A nanobody against an Smr domain-containing protein from Shewanella

The surface we are looking at combines a short helix and the loop after it, an exposed strand, and a second helix that leads into another strand. It belongs to an Smr domain-containing protein from Shewanella, and our binder is a nanobody that covers it mainly with CDR2 and CDR3. The structures and effects discussed here come from a computational model, so they are plausible predictions that no experiment has checked.

The target sequence is: MSEDDSALFLASMQGVKPLKANNAVAPSQGGTSPEGQRRHQEALRRLALEKLSLELDDITPLAPQAVVSVKSQGVQGQVFKLFRQGKYEIQADLDLTGLSLARARELLYDFVTNSQSSGLRNLIVIHGTGVNSQPIPAKLKSYVSAWLAEIEGVQAFHSAPPAWGGAGAMMVMLAKSAQDKLDTAEQHHKGTHRWA

The starting nanobody is: QVQLQESGGGLVQPGGSLRLSCSASGSLSSFRVVGWYRQALGKQRELVANISSRGLTAYIDSVKGRFTISRDNAKNMVYLQMNSLKPEDTAVYFCNAAPWGLFSPPRSDDYWGQGTQVTVSS

Modelled complex:
């Protein structure tokens, strides 16, 4: 690839930046008080939930026993291999069986985002195989798979090995939060407090 | 508006490799999913691999471990590296760009390329 093509592409991305996003502005009117911050966060949550479709026609049906396997291109192959084999410690779980789709969607989103904010990396989501679910088999599994692909911070997910629920459960790997990256760097200096 | 063009197809022996490229006249980052589909003679078009705007990838079972989809935002390109090719991989391969999610069905009104032929035979 020529340098001219790379420079042109980079310049066009810089010159066509989504407006408003780079105003060197960080002050949010909703961020000045605890109540304002809560309203701002709820608005962001509602926008994110809108990306998680409840419409059947937006969802690719899965077989009840399908093995779902998704990773970010940035996840190294060896890391993903250990992940799909269940070698990482599971730090939290969520059981969505028996819930309406609307409720399951909200709980899954909150579970993933709260887990990431708490520094968790490896989760299990129980959705069942749905062999007899209606109007399609594996309904909740199909929706959970689609939703996980749209939730910020999800780096990988894979149907669990039998010990963790098999085809009726999903292992989820999360990206480190920005705070976790900072805390990790501070711990490497040996000057961090033990409680940190 | 957005026009997709595939390249890299050809004739290869079993066990060989090919790298397909998909270039776009507009920014691929405006689409939630870019994917590779294939259509063998007399068959329906089927998904091979997808990559989302966030970089999540998914593959059909028959290509897992042999094919790798990737995207290069600096070059506005999506690639499909195909290793250990088998005669069953013979098909026309199409690039698809869509506003839908990684687990959404493809639609005729998505953006599709013209296709590139891949033939695996001895």
């Amino acid at each position: 690839m020529s340098e001219d093509d790379s420079a042109l592409f980079l310049a066009s991305m810089q010159g066509v930046k989504p407006l408003k996003a780079n105003n060197a502005v960080a002050p949010s009117q909703g961020g000045t008080s605890p109540e304002g911050q809560r309203r701002h966060q709820e608005a962001l949550r509602r926008l994110a939930l809108e990306k998680l479709s409840l419409e059947l026609d937006d969802i690719t049906p899965l077989a009840p026993q399908a093995v779902v396997s998704v990773k970010s291109q940035g996840v190294q192959g060896q890391v993903f291999k250990l992940f799909r084999q269940g070698k990482y410690e599971i730090q939290a779980d969520l059981d969505l069986t028996g819930l309406s789709l609307a409720r399951a969607r909200e709980l899954l989103y909150d579970f993933v985002t709260n887990s990431q904010s708490s520094g968790l990396r490896n989760l299990i989501v129980i959705h069942g195989t749905g062999v007899n679910s209606q109007p399609i088999p594996a309904k909740l599994k199909s929706y959970v798979s689609a939703w996980l692909a749209e939730i910020e911070g999800v780096q990988a997910f894979h149907s669990a090995p039998p010990a963790w629920g098999g085809a009726g459960a999903m292992m989820v790997m999360l990206a480190k939060s920005a705070q976790d990256k900072l805390d990790t760097a501070e711990q490497h200096h040996k000057g961090t407090h033990r409680w940190a | 508006q957005v026009q997709l063009q595939e390249s890299g197809g050809g004739l290869v022996q079993p066990g060989g490799s090919l790298r397909l490229s998909c270039s776009a006249s507009g920014s691929l980052s405006s689409f939630r999913v870019v994917g590779w589909y294939r259509q063998a003679l007399g068959k329906q078009r089927e998904l091979v691999a997808n990559i989302s705007s966030r970089g999540l990838t998914a593959y059909i079972d028959s290509v897992k471990g042999r094919f790798t989809i990737s995207r290069d935002n600096a070059k506005n390109m999506v690639y499909l590296q195909m290793n250990s090719l088998k005669p069953e991989d013979t098909a026309v391969y199409f690039c698809n760009a869509a506003p839908w999610g990684l687990f959404s069905p493809p639609r005729s009104d998505d953006y599709w390329g013209q296709g590139t032929q891949v033939t695996v035979s001895s």

Numbering runs sequentially along each chain, with no antibody scheme. At the start, the binder's CDR2 lies along the target strand around V70 and K71, its CDR3 reaches between target T60 and the helix carrying A146 and A149, and its R32, in CDR1, pairs with target E150. Every mutation is in the binder, and each design is built on, and compared with, the best design so far.

We begin in CDR3 with G101Y, which is predicted to be very harmful. The glycine only grazes target E150, and with tyrosine in its place the model finds no convincing binding arrangement. There may simply be no room for a ring here.

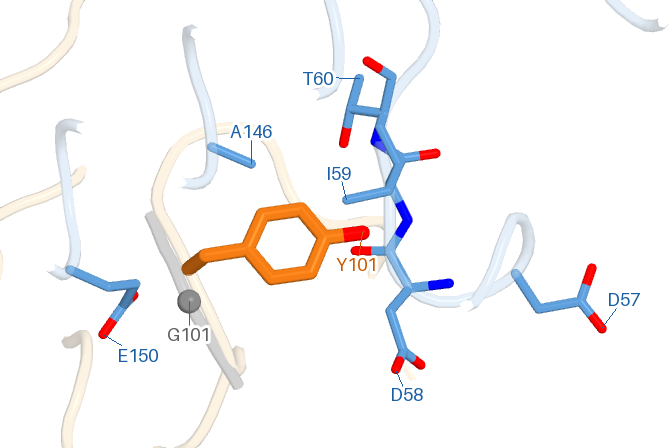
G101Y overlaid on the earlier design's pose near target D58, I59 and E150, with the old side chain gray, the new one orange and target residues blue. Throughout, dashed lines are the polar contacts of just the one model drawn; the discussion ignores those that don't recur across predictions.

The combination of A58L, G101H and F103L is strongly disfavored by the calculation, and yields no reliable complex. Binder A58, in CDR2, had only brushed target S69 and V70, whereas F103 had packed against target V70, S145, A146, A149 and F157. Shrinking that side chain could be costly, but so could putting another ring at 101.

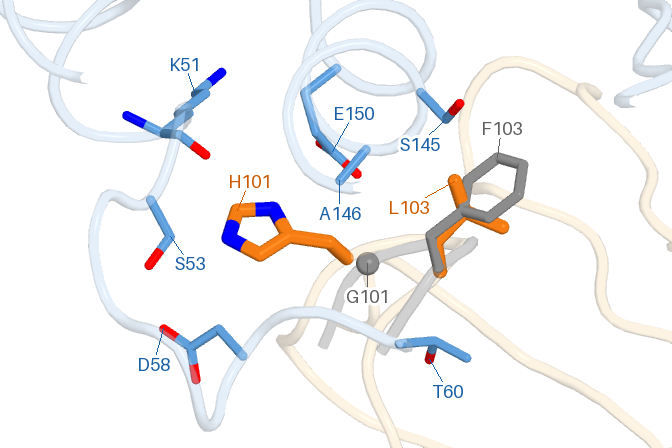
F103L and G101H, with target D58, T60, S145, A146 and E150.

With R54I, in CDR2, the nanobody is predicted to bind far more weakly. The arginine hydrogen-bonds to the backbone of target A149, I151 and V154, where the helix ends and exposes carbonyl groups. Isoleucine is a branched hydrocarbon with nothing to offer such polar groups, which may be why the model cannot place this variant with confidence.

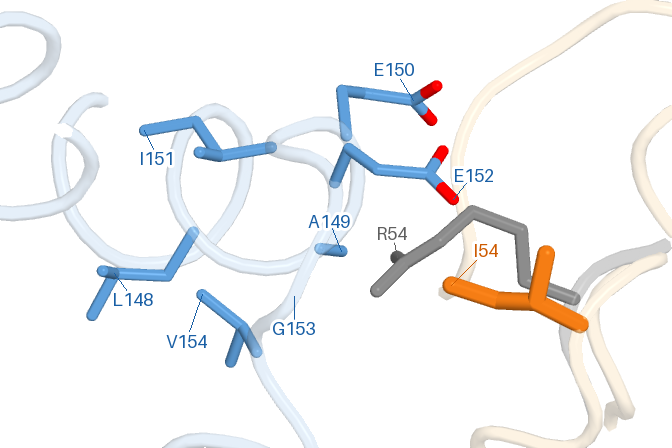
R54I overlaid on the earlier design's pose, beside target A149, I151 and V154.

Next come T57V, A58Q and P99N, together predicted to be helpful. Binder V57 keeps the backbone-to-backbone hydrogen bond with target K71, and trades the threonine's side-chain bond for packing on target K71 and Q73. Q58 still barely reaches the target, and position 99, in CDR3, makes no lasting contact either way. Meanwhile binder L56 loses touch with target Q155, and the framework residue R71 loses its bond to target Q73. These contacts do not clearly explain the gain, but all three mutations are carried forward.

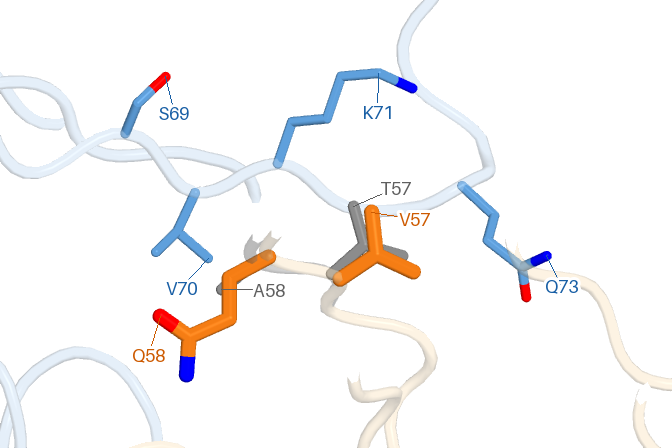
T57V and A58Q, with target S69, V70, K71 and Q73.

R32K, V57S and R107K are predicted to boost binding further. The lysines preserve the arginines' salt bridges, binder 32 with target E150 and binder 107, in CDR3, with target D58. Serine puts a hydroxyl back at 57, which again bonds to the backbone of target K71, and the contacts from binder L56 to target Q155 and binder R71 to target Q73 return. A better-seated CDR2 is a reasonable explanation, though we cannot credit any one mutation. This becomes the best design so far.

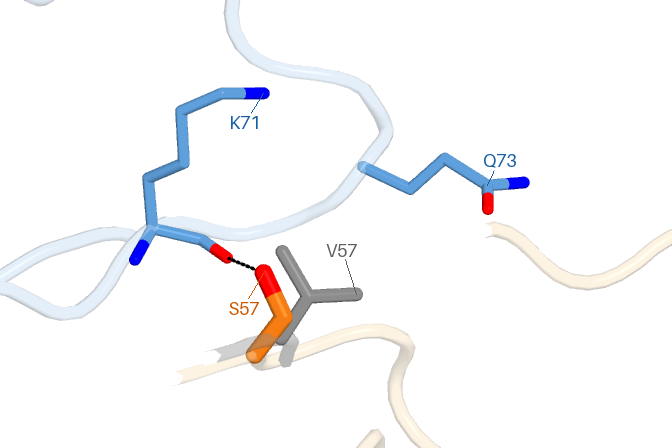
V57S beside target K71 and Q73.

The calculation disfavors P105G, in CDR3. Proline packs on target I59 and T60, while glycine gives up that packing and makes a backbone hydrogen bond to T60. The bond apparently does not repay the loss of the ring, which both covers target surface and stiffens the loop.

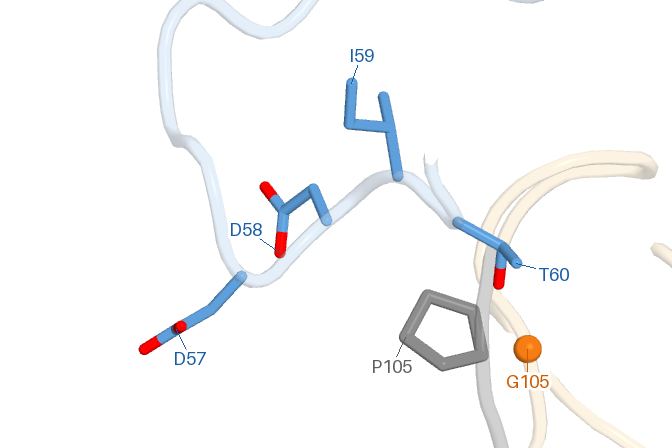
P105G, with target D57, D58, I59 and T60.

Taken together, S53T, Q58S and F103G are predicted to diminish binding sharply, leaving no credible pose. The two CDR2 residues had little or no contact with the target. Binder F103, however, had been touching target L62 and V68 as well as its original partners, so removing its whole side chain is the likeliest cause.

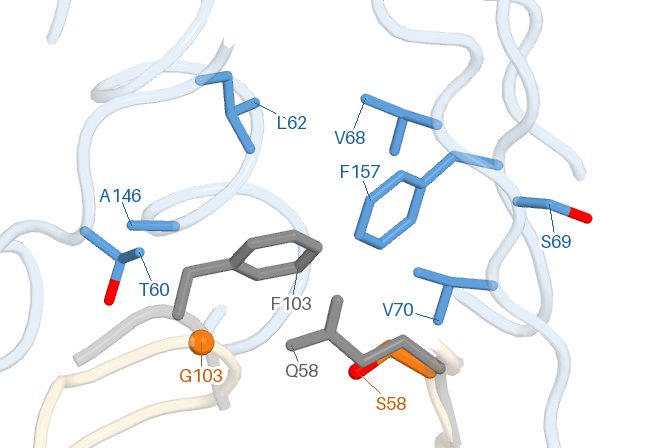
F103G and Q58S overlaid on the earlier design's pose, with target L62, V68, S69, V70 and F157.

W100G, in CDR3, is favored by the calculation. The tryptophan only skims target D58, and the glycine has no steady contact, so no new interaction accounts for this. Perhaps losing an underused bulky group, or gaining backbone freedom, lets the loop settle more comfortably. We keep G100 in the best design so far.

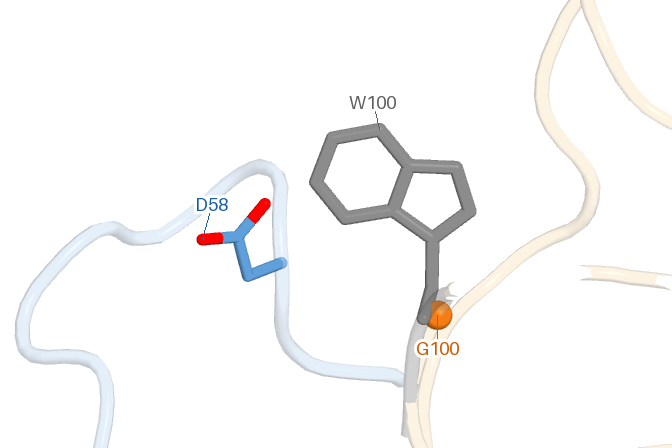
W100G near target D58.

A design with G55Y, L102V and F103K is predicted to bind much more weakly, and the model offers no dependable complex. Binder G55 had paired its backbone with target Q73, and L102 had packed on target V70 and A149. The mutations add bulk to CDR2, shorten that leucine and put a charge into the largely nonpolar site of F103, and any of these could be responsible.

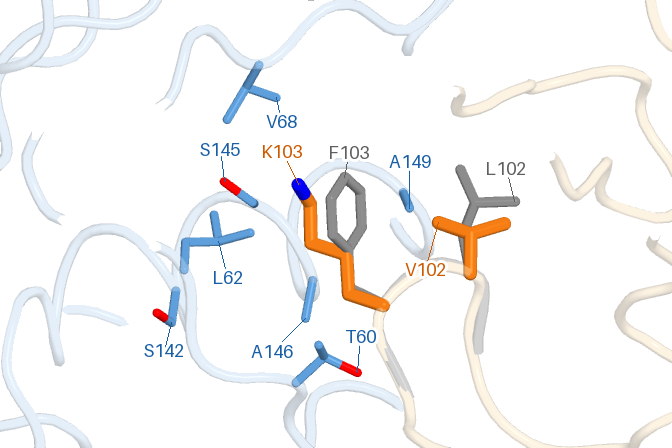
F103K and L102V overlaid on the earlier design's pose, with target L62, V68, S145, A146 and A149.

P105W is predicted to be harmful. In the best design so far, the proline rests on target D58 and I59. Tryptophan packs on target T60 and P61 instead and, like glycine, makes a backbone hydrogen bond to T60. A larger surface in this shifted position seems to be no substitute for the proline's fit.

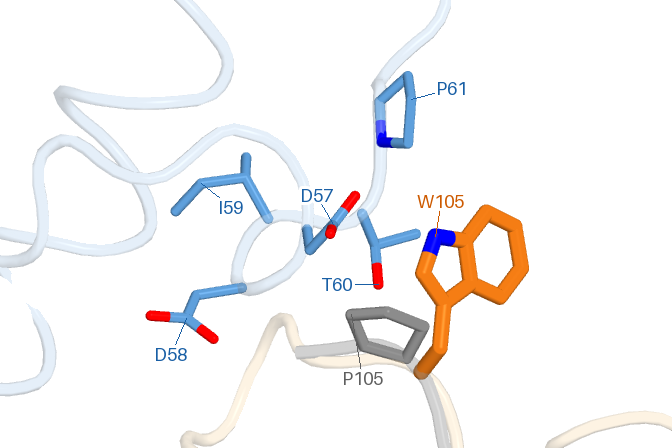
P105W, with target D58, I59, T60 and P61.

The calculation heavily disfavors R54P, G55A and F103L, for which no trustworthy pose emerges. Proline cannot supply the arginine's bonds to the end of the target helix, alanine restricts the backbone that pairs with target Q73, and leucine offers less surface than phenylalanine. We cannot separate these effects.

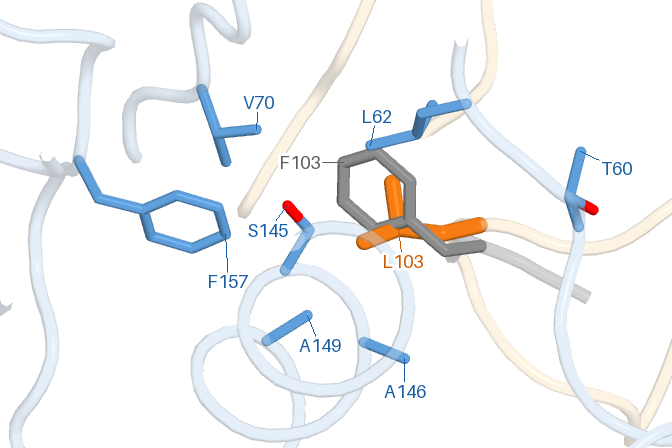
F103L overlaid on the earlier design's pose, among target L62, V70, A146, A149 and F157.

G55S, L56V and G101S are predicted to be very harmful as a set, and the model cannot settle on a complex. Binder L56 normally spans target V70, S72, A149 and Q155, and the shorter valine may not reach them all. The serines also add side chains where glycines lay next to target Q73 and E150.

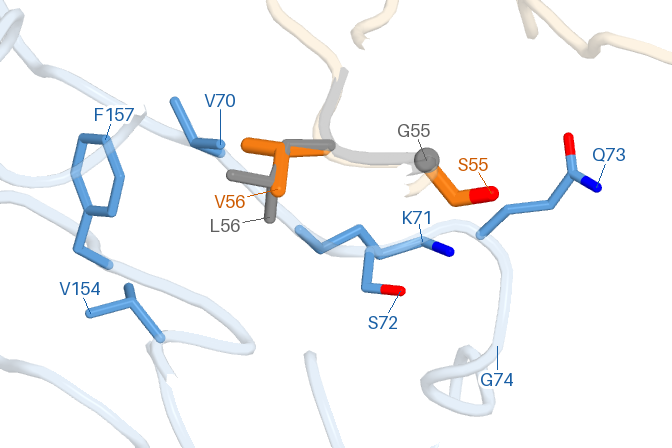
L56V and G55S overlaid on the earlier design's pose, with target V70, K71, S72 and Q73.

With P105R, binding is predicted to weaken. The arginine hydrogen-bonds to the backbone of target I59, bonds through its own backbone to T60 and packs on T60 and P61, but the proline's packing on target D58 and I59 is gone. Small, aromatic and charged replacements all fall short, which suggests that the shape and rigidity of proline count for more than added hydrogen bonds.

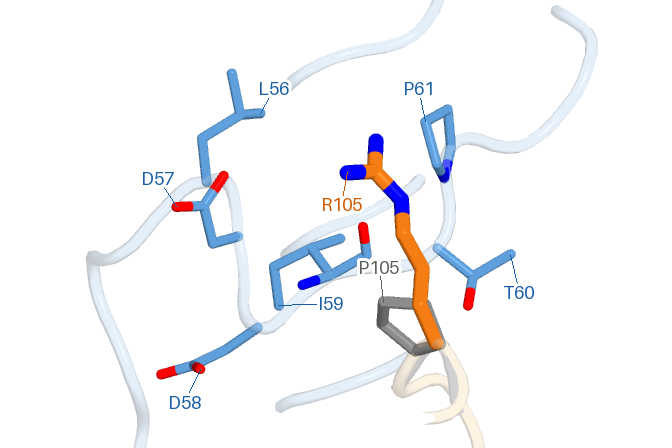
P105R, with target D58, I59, T60 and P61.

F103S alone is predicted to diminish binding greatly. The serine keeps both backbone hydrogen bonds to target T60, but of the ring's packing on target L62, V70, S145, A146, A149 and F157, only A146 remains. Binder R71 also loses its bond to target Q73. With the local backbone bonds intact, the result points to the buried ring as what makes this position valuable.

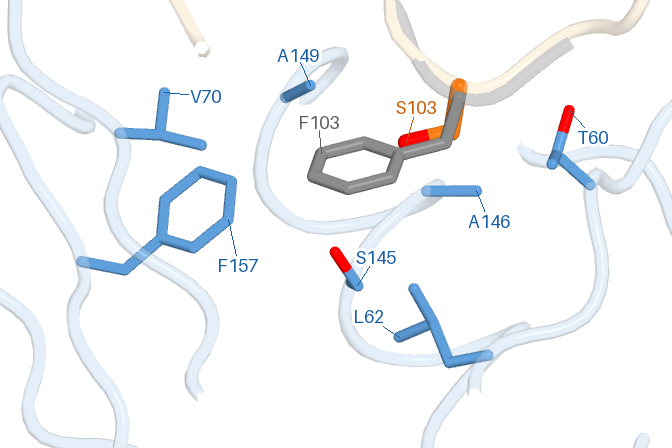
F103S among target T60, L62, V70, S145, A146, A149 and F157.

R54N, G55D and S57G, all in CDR2, are together predicted to be harmless, though no improvement, and are not kept. Binder N54 gives up the arginine's hydrogen bonds and just brushes target S72 and A149. G57 keeps only its backbone bond with target K71. In return, binder D55 adds packing on target Q73 while holding its backbone bond, and L56 gains contact with target K71. These gains may offset the losses, so in this setting neither R54 nor G55 is indispensable.

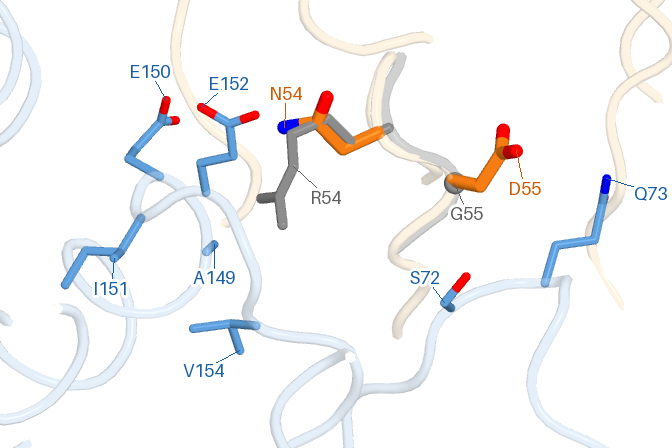
R54N and G55D, with target S72, Q73, A149, I151 and V154.

G101L is strongly disfavored by the calculation. The leucine does pack on target E150, which glycine hardly touches, but binder P105 loses its packing on target D58 and I59. Together with the tyrosine result, this suggests that bulk at 101 pushes CDR3 out of place.

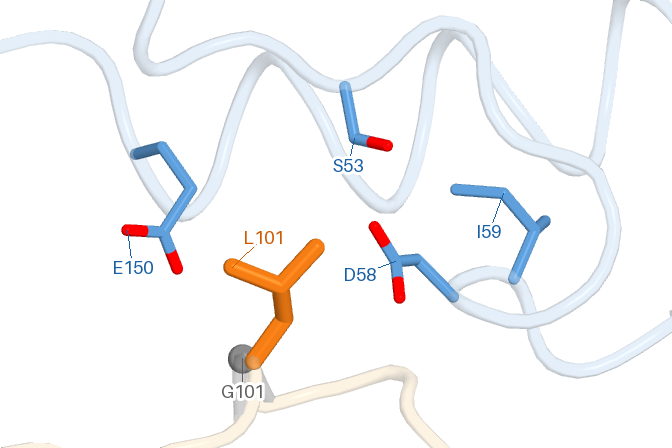
G101L, with target D58, I59 and E150.

L56D, S57M and S104F are predicted to weaken binding severely, with no believable arrangement of the two proteins. Aspartate brings a charge to where binder L56 packed against target V70 and A149. The other mutations remove the hydroxyls with which binder S57 and S104, the latter in CDR3, bond to the backbone of target K71 and D58 respectively. Each could contribute.

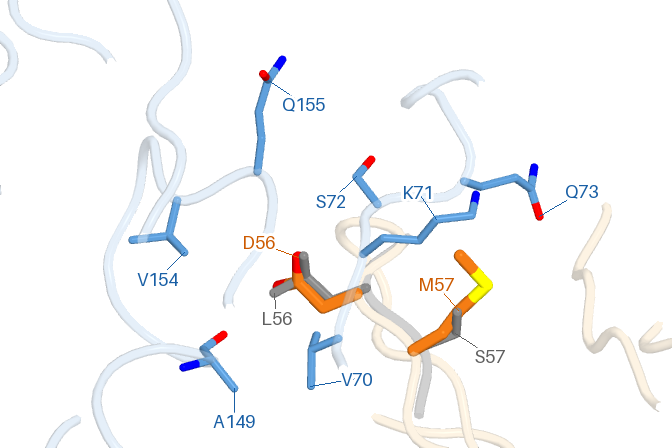
L56D and S57M overlaid on the earlier design's pose, with target V70, K71, S72, A149 and Q155.

L56T by itself is predicted to be very harmful, and gives no secure pose. Threonine is shorter and more polar than leucine, and probably cannot bridge from target V70 and S72 across to A149 and Q155. The valine and aspartate designs fit this reading, although they carry other mutations too.

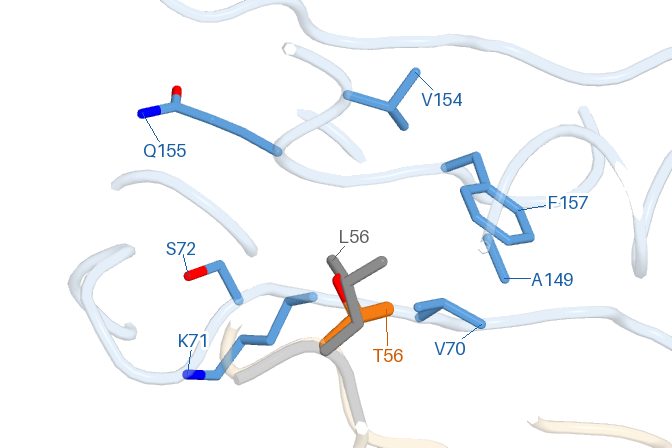
L56T overlaid on the earlier design's pose, with target V70, S72, A149 and Q155.

The best design overall is the one completed by W100G. It differs from the start by R32K, T57S, A58Q, P99N, W100G and R107K, and is predicted to bind far more tightly, with a confidently modelled interface.

Its sequence is: QVQLQESGGGLVQPGGSLRLSCSASGSLSSFKVVGWYRQALGKQRELVANISSRGLSQYIDSVKGRFTISRDNAKNMVYLQMNSLKPEDTAVYFCNAANGGLFSPPKSDDYWGQGTQVTVSS

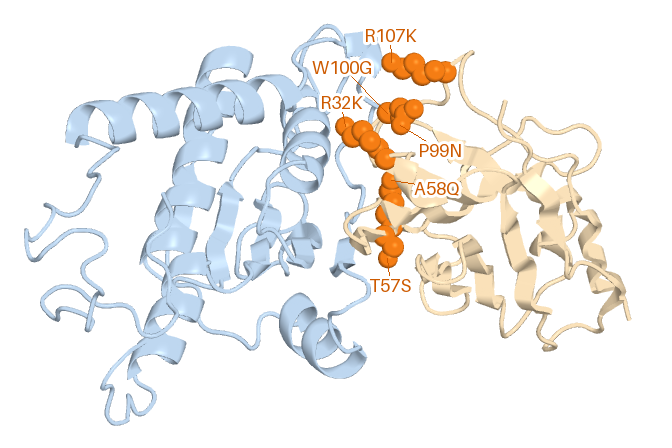
The whole final complex, with the target pale blue, the binder pale orange and the side chains that differ from the start as orange spheres.

So what does this target want? The predictions favor a nonpolar center, with binder F103 filling the site among target L62, V70, A146, A149 and F157, and L56 reaching from the target strand to the helix. L102 packs alongside, though it is never tested alone. Around this center, the favored design pairs the backbone of binder 55 and 57 with target Q73 and K71, places serine hydroxyls at binder 57 and 104 against the target backbone, and sets positive charges at binder 32 and 107 opposite target E150 and D58. At binder 54, arginine suits the end of the target helix, and asparagine is tolerated alongside other CDR2 changes.

In CDR3, the predictions also favor glycine at 100 and 101 and proline at 105. They argue against bulk at 101, isoleucine at 54, small or polar replacements at 56 and 103, and trading the proline's fit for extra hydrogen bonds.